# Shaping a minibinder for the endoribonuclease YbeY

This site on YbeY from Candidatus Magasanikbacteria mixes aromatic rings with charged side chains. A binder must cover the rings while giving partners to any charges it removes from water.

Target sequence: MECLVFSQVKEEIFKKEKIKKLVNLIFGKLKKNGLLSVHLVGEKRIKYLNKVYRGYDLVTDVLSFATEDNVFFKKAERDFGDIFICQKQIIKQARELKINVEEEMFRMMVHGILHLLGHDHLKKEEAKKMFVTQEKLLKELL

Starting 67-residue minibinder: MTEKDKEFLNYILGPRRFKRVMEKVEEIKEESGNKLSEEQLREIAFALLEAIIKNNKYASKSQDYLQ

Computed backbone of the complex, before any changes:
Amino acid sequence: MECLVFSQVKEEIFKKEKIKKLVNLIFGKLKKNGLLSVHLVGEKRIKYLNKVYRGYDLVTDVLSFATEDNVFFKKAERDFGDIFICQKQIIKQARELKINVEEEMFRMMVHGILHLLGHDHLKKEEAKKMFVTQEKLLKELL
Amino acid sequence: MTEKDKEFLNYILGPRRFKRVMEKVEEIKEESGNKLSEEQLREIAFALLEAIIKNNKYASKSQDYLQ
Repeated sequence: MECLVFSQVKEEIFKKEKIKKLVNLIFGKLKKNGLLSVHLVGEKRIKYLNKVYRGYDLVTDVLSFATEDNVFFKKAERDFGDIFICQKQIIKQARELKINVEEEMFRMMVHGILHLLGHDHLKKEEAKKMFVTQEKLLKELL
Repeated sequence: MTEKDKEFLNYILGPRRFKRVMEKVEEIKEESGNKLSEEQLREIAFALLEAIIKNNKYASKSQDYLQ
């Protein structure tokens, strides 16, 4: 599994190597291989993306963009797509819910990846298996 | 296409989808026999962006999956 991490924030609360490790663990459990890009962005950028793509002028935690949603792209490799993450929003959500910040980050990553794979014929039953796998991985990494 | 146009497309799409859009624009240019103007190529790039925006369905928040 190849995970590319692009950062446009000055302070990385979740290090790139930890993000890559998490992605590799998730895709290893799913027995899938290919390419994924993760983009660390600030509140201003993800708010603008949320407005453009969903019509909401609000900061959000994650936006995921599956490659297969755009059939006109040349597909030469297994490219799952892109995930845009706002670390500040994830931290805010974790604090409001009174849960561990790293746990919320893992949850957002799993949900973003499940969305990308939902366009790859993943079913609701596989999402349940993914939830079980998520909780197991969380125990191993926390 | 201007450098500002490219910066905007990259900002919206991220570097990998931007590259794929530009590759598709180049493919369309070649299929035309290289007869498209820079303004026409720009229009094609932004039409591809609009198609991407309209055709994508996203996980907007993790809470959408939990609800």

All structures and outcomes here are computed, not measured. Each trial mutates the reference, the best binder so far.

## Trial 1: I12W, R16I

Binder Ile12 rests on target Tyr48, Val52 and Tyr53, while Arg16 forms salt bridges with target Asp79 and Asp82. The predicted result of I12W with R16I is a setback. No reliable pose emerges; lost charge pairing or tryptophan's bulk could be responsible.

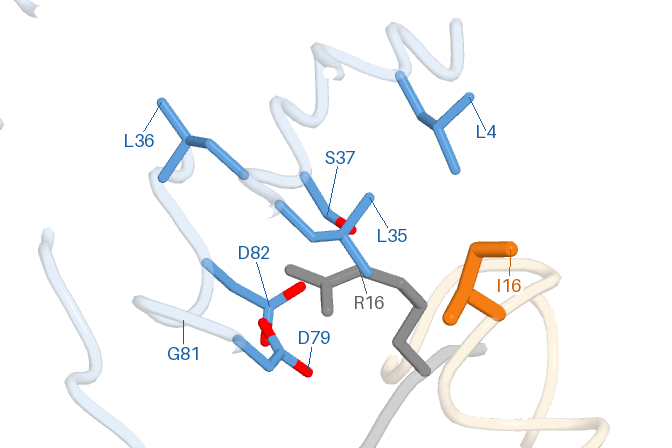
R16I, with the old side chain gray, the new one orange, and target residues including Asp79 and Asp82 blue. Throughout, dashed lines are the polar contacts of just the one model drawn; the discussion ignores those that don't recur across predictions.

## Trial 2: F8Y, R16H, L49W, I53L

Binder Phe8 grazes target Tyr48, Arg16 pairs with the aspartates, Leu49 lacks a steady partner, and Ile53 meets target Val52 and Tyr53. No effect on affinity is expected from these mutations together. Tyr8, His16 and Trp49 hydrogen-bond to target Tyr48, Asp79 and Tyr53 respectively, perhaps offsetting the loss of Arg16. The reference stays.

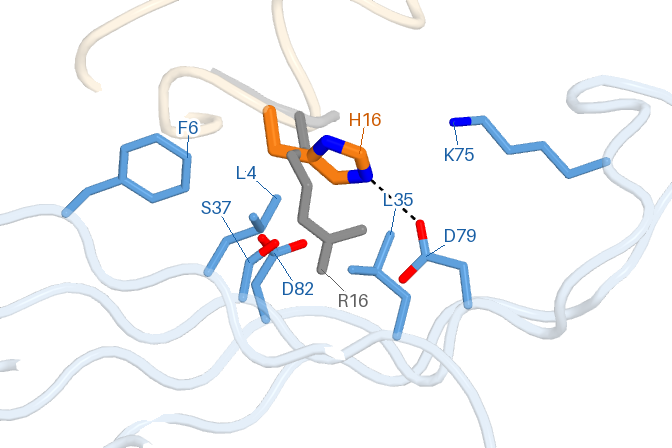
R16H beside target Phe6, Leu35 and Asp79.

## Trial 3: R16F, L49F

Besides pairing charges, binder Arg16 hydrogen-bonds to target Ser37 and the Gly81 backbone; Leu49 makes no lasting contact. For R16F with L49F, predicted binding is lower. The placement is uncertain, plausibly because phenylalanine cannot supply those polar bonds.

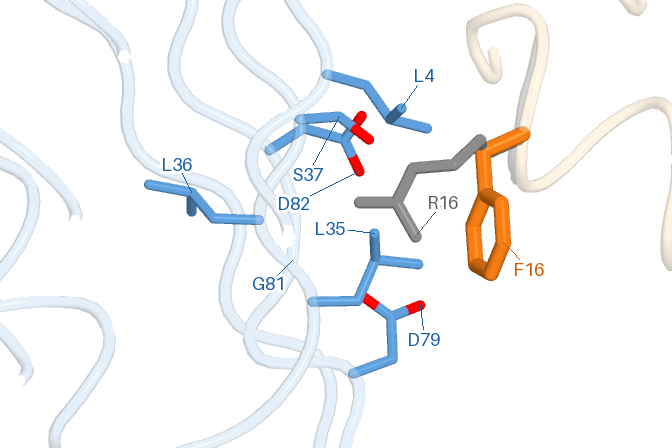
R16F near target Ser37, Asp79 and Gly81.

## Trial 4: I52V

In binder helix 3, Ile52 lies against target Asn70, Phe72 and Phe73. Applied here, I52V is predicted to be neutral for binding. Valine keeps the same partners, suggesting that the extra methyl group is dispensable. The mutation is not adopted.

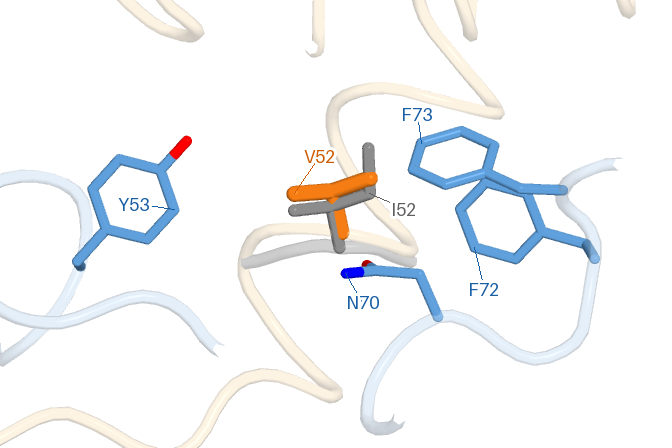
I52V beside target Asn70, Phe72 and Phe73.

## Trial 5: R17Y, L48R, I53T, S60G

Binder Arg17 bonds to target Tyr53 and Asp82, Leu48 covers target Phe72, Ile53 meets target Val52 and Tyr53, and Ser60 skims the surface. If tested, this variant should come out behind the reference. It has no dependable pose; removing a salt bridge and making nonpolar contacts polar may both hurt.

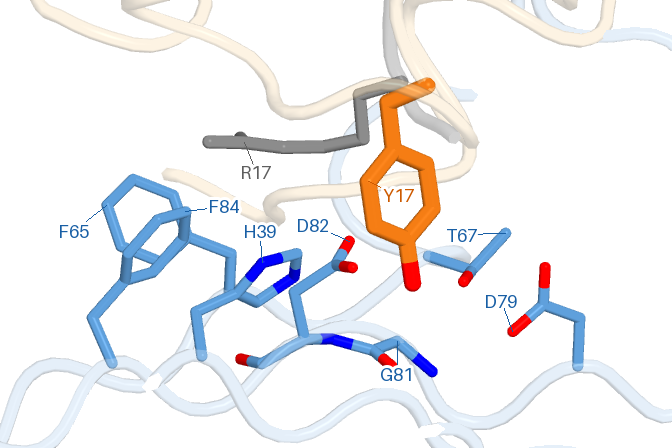
R17Y laid onto the earlier pose, near target Phe65 and Asp82.

## Trial 6: Y11N, R16V

Binder Tyr11 leans on target Arg45 and Tyr48, and Arg16 reaches the aspartates. The modelled complex bearing Y11N and R16V is likely looser than the reference complex. Its geometry is unresolved, but both shorter side chains probably fall short of the old partners.

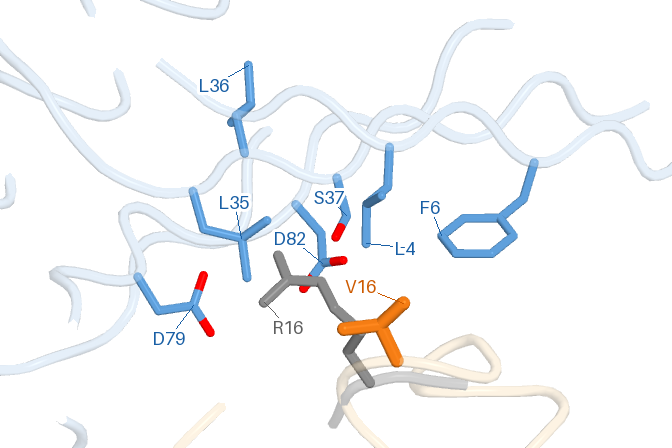
R16V near target Leu35, Asp79 and Asp82.

## Trial 7: I52T, I53V, N55Q, Y58N

Binder Ile52 and Ile53 cover target aromatics, Asn55 brushes target Asp69, and Tyr58 contacts target Tyr53 and Phe65. In summary, these helix 3 mutations are a predicted setback. No convincing pose is found, possibly because the helix offers less nonpolar surface.

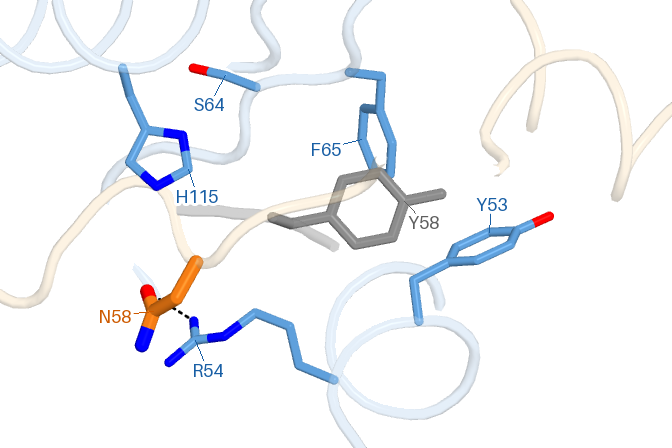
Y58N near target Tyr53, Phe65 and His115.

## Trial 8: I12V, D64G

In binder helix 1, Ile12 touches target Tyr48, Val52 and Tyr53; loop residue Asp64 has no regular partner. The expected effect of I12V with D64G on affinity is beneficial. Val12 contacts target Tyr53 and hydrogen-bonds to it through the backbone, while Gly64 stays free. A smaller side chain may seat the helix better, though removing a negative charge could also help. This becomes the reference.

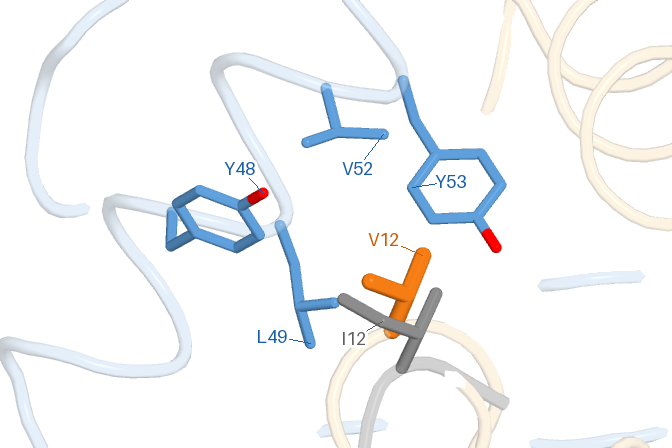
I12V beside target Tyr48, Val52 and Tyr53.

## Trial 9: Y11F, R17E, I53E, A59S

Binder Tyr11 contacts target Arg45 and Tyr48, Arg17 and Ile53 share target Tyr53, and Ala59 meets target Arg54 and Phe65. For this combination, computed binding is much lower. No trustworthy pose results. Glu17 may repel the target's aspartates, and Glu53 would put charge against nonpolar surface.

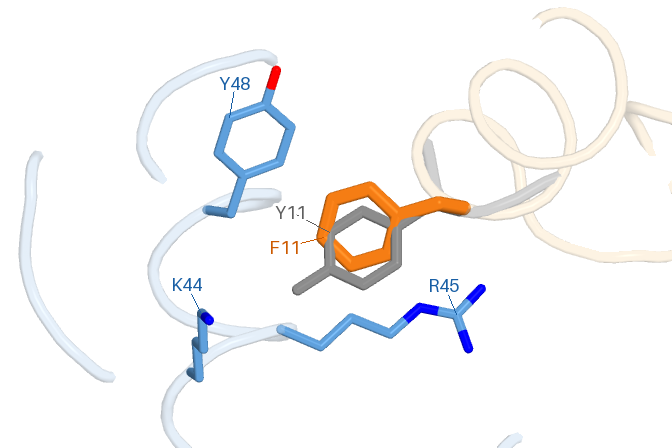
Y11F laid onto the earlier pose, near target Arg45 and Tyr48.

## Trial 10: R16Y, I52V, A59Y, K61H

Binder Arg16 holds the aspartates, Ile52 meets target Phe72 and Phe73, and the Ala59 and Lys61 backbones bond to target Arg54 and His111 respectively. Together, these mutations are predicted to be detrimental to binding. The pose shifts: Tyr16 makes no salt bridge, Val52 retains only target Phe73, and Tyr59 and His61 find new partners. That packing apparently cannot repay the losses.

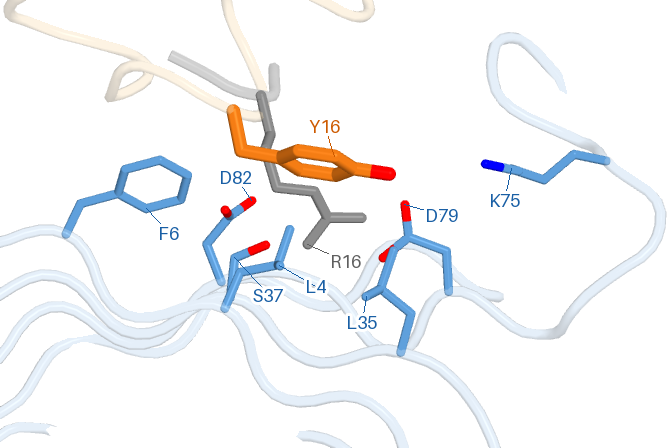
R16Y beside target Phe6, Leu35 and Ser37.

## Trial 11: I53V

Binder Ile53 sits against target Val52 and Tyr53. If tested, I53V is expected to fall behind the reference. Valine keeps both partners, but binder Arg17 loses its hydrogen bond to target Tyr53, and Arg20 its salt bridge to target Asp79. The longer side chain may help position neighboring helix 2.

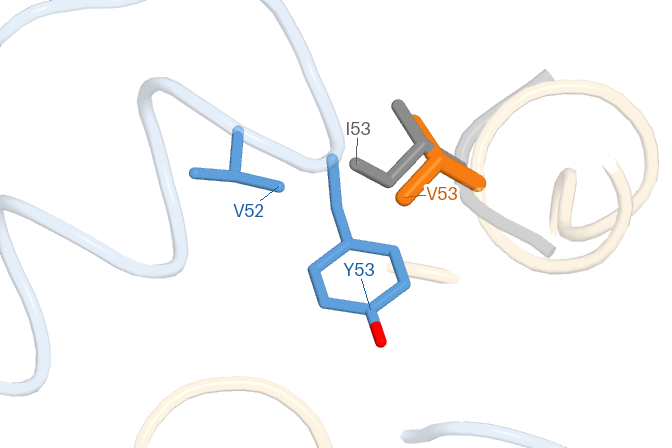
I53V against target Val52 and Tyr53.

## Trial 12: I52V

Binder Ile52 still contacts target Asn70, Phe72 and Phe73, now in a design carrying Val12 and Gly64. The modelled complex bearing I52V is likely tighter than the reference complex. Those contacts persist, and binder Asn55 gains a hydrogen bond to target Asn70, perhaps through a closer approach. Since I52V is neutral in trial 4, its value appears to depend on background. This becomes the reference.

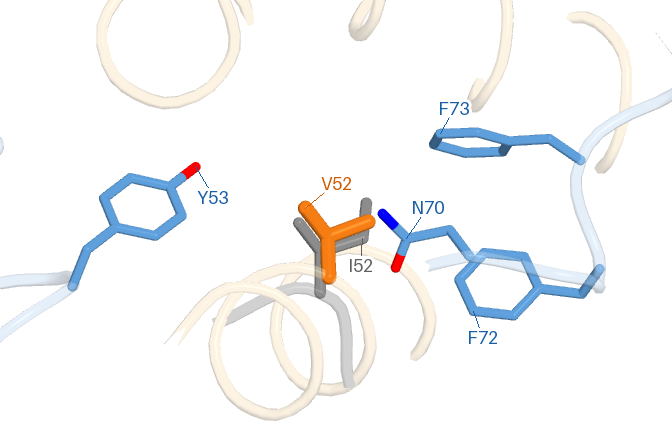
I52V among target Tyr53, Asn70, Phe72 and Phe73.

## Trial 13: G14F, A51V, V52K, N56Q

Binder Gly14 grazes target Arg45 and Phe84, Ala51 and Val52 share target Phe72, and Asn56 hydrogen-bonds to target Asp69 and Asn70. The prediction for this set is a large setback. In a shifted pose, Phe14 gains aromatic neighbors, but Val51 and Lys52 leave target Phe72 and Gln56 disengages. The new packing seems to come at the expense of helix 3.

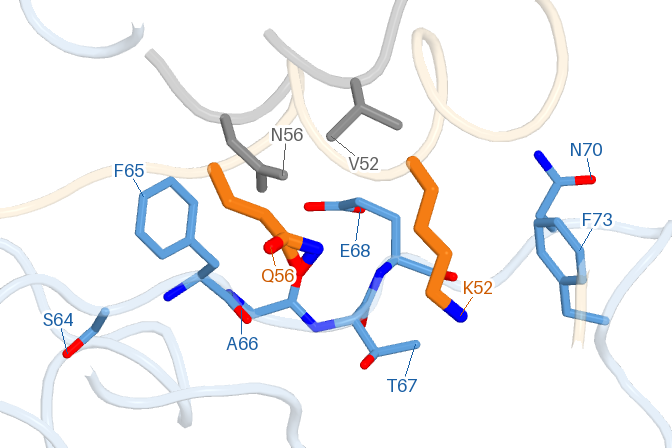
V52K and N56Q near target Phe65, Asn70 and Phe73.

## Trial 14: P15A, Y58E, Q63K, L66N

Binder Pro15 rests on target Phe6 and His39; Tyr58 and Gln63 touch the target only lightly, and Leu66 has no steady contact. The expected effect of these mutations on affinity is strongly beneficial. The binder repositions, the Ala15 backbone hydrogen-bonds to target His39 and Asp82, and Lys63 forms a salt bridge with target Asp69. Glu58 and Asn66 make little contact. Replacing proline frees a backbone NH, which may contribute alongside the new charge pair. This becomes the reference.

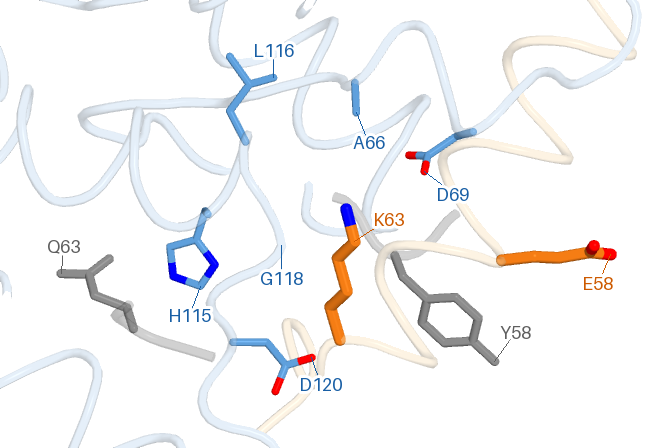
Q63K and Y58E near target Asp69 and His115, with the earlier binder laid onto the variant's pose.

## Trial 15: K63S

Binder Lys63 pairs with target Asp69. For K63S, predicted binding is lower. Serine merely brushes target His115, the pose moves, and binder Ala15 loses its backbone bonds to the target. This isolated change suggests that the salt bridge helps orient the whole binder.

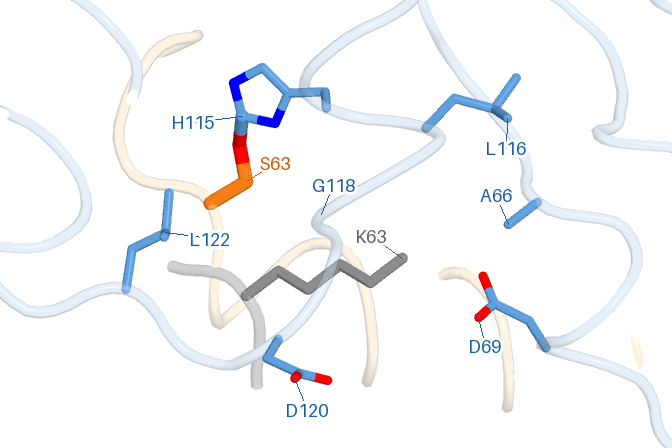
K63S near target Asp69 and His115.

## Trial 16: F8T, V12I, L13M, R17N

Binder Phe8 and Leu13 make glancing contacts, Val12 and Arg17 bond to target Tyr53, and Arg17 also pairs with target Asp82. Applied together, these mutations are predicted to be strongly detrimental to binding. No clear pose emerges. Losing arginine's reach and charge is a plausible cause, inseparable from the helix 1 changes.

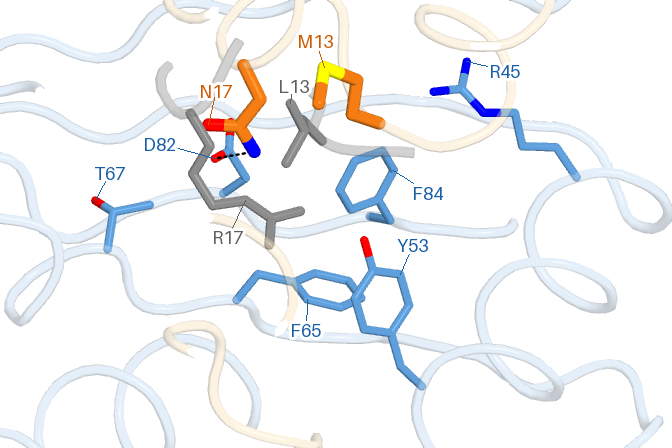
R17N and L13M near target Tyr53, Asp82 and Phe84.

## Trial 17: L13V, A51V

Binder Leu13 skims target Tyr53, Asp82 and Phe84, while Ala51 abuts target Phe72. If tested, L13V with A51V should come out far behind the reference. Without a reliable pose, contacts cannot explain this. Beta-branched valine may destabilize the helices or crowd target Phe72.

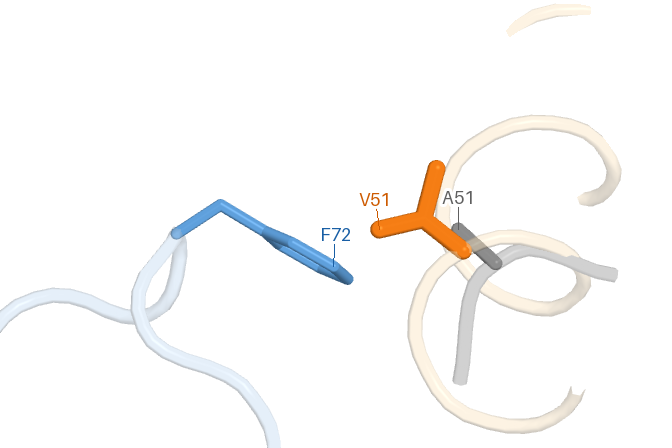
A51V laid onto the earlier pose, beside target Phe72.

## What this target wants

The best design comes from trial 14 and is predicted to bind far better than the start, with a confidently modelled interface. It carries I12V, P15A, I52V, Y58E, Q63K, D64G and L66N.

Final sequence: MTEKDKEFLNYVLGARRFKRVMEKVEEIKEESGNKLSEEQLREIAFALLEAVIKNNKEASKSKGYNQ

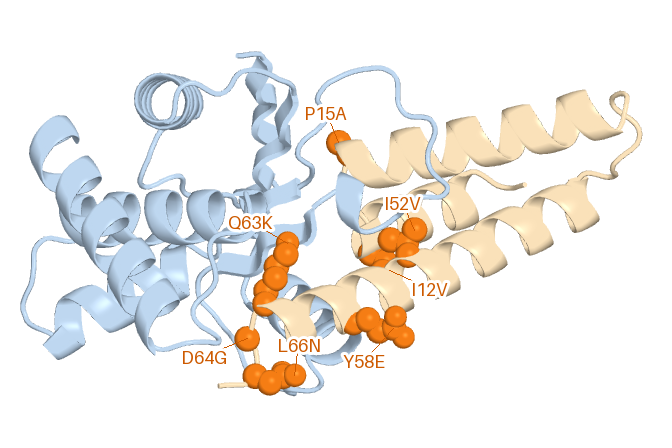
The final complex, with the target pale blue, the binder pale orange, and side chains that differ from the start as orange spheres.

The predictions favor long, positive side chains facing the target's acids: binder Arg16 and Arg20 at Asp79, Arg17 at Asp82, and Lys63 at Asp69. They also favor closely sized nonpolar groups, with binder Val12 and Ile53 on target Tyr53, and Leu48, Ala51 and Val52 on target Phe72. Binder Tyr11 covers target Tyr48, while Asn55, Asn56 and the Ala15 backbone supply hydrogen bonds.

They disfavor shortening binder Ile53 to valine or Lys63 to serine, each tested alone. Less directly, combined mutations argue against replacing Arg17, putting hydrophobic residues at position 16, enlarging Ala51, or placing charge at binder positions 52 and 53.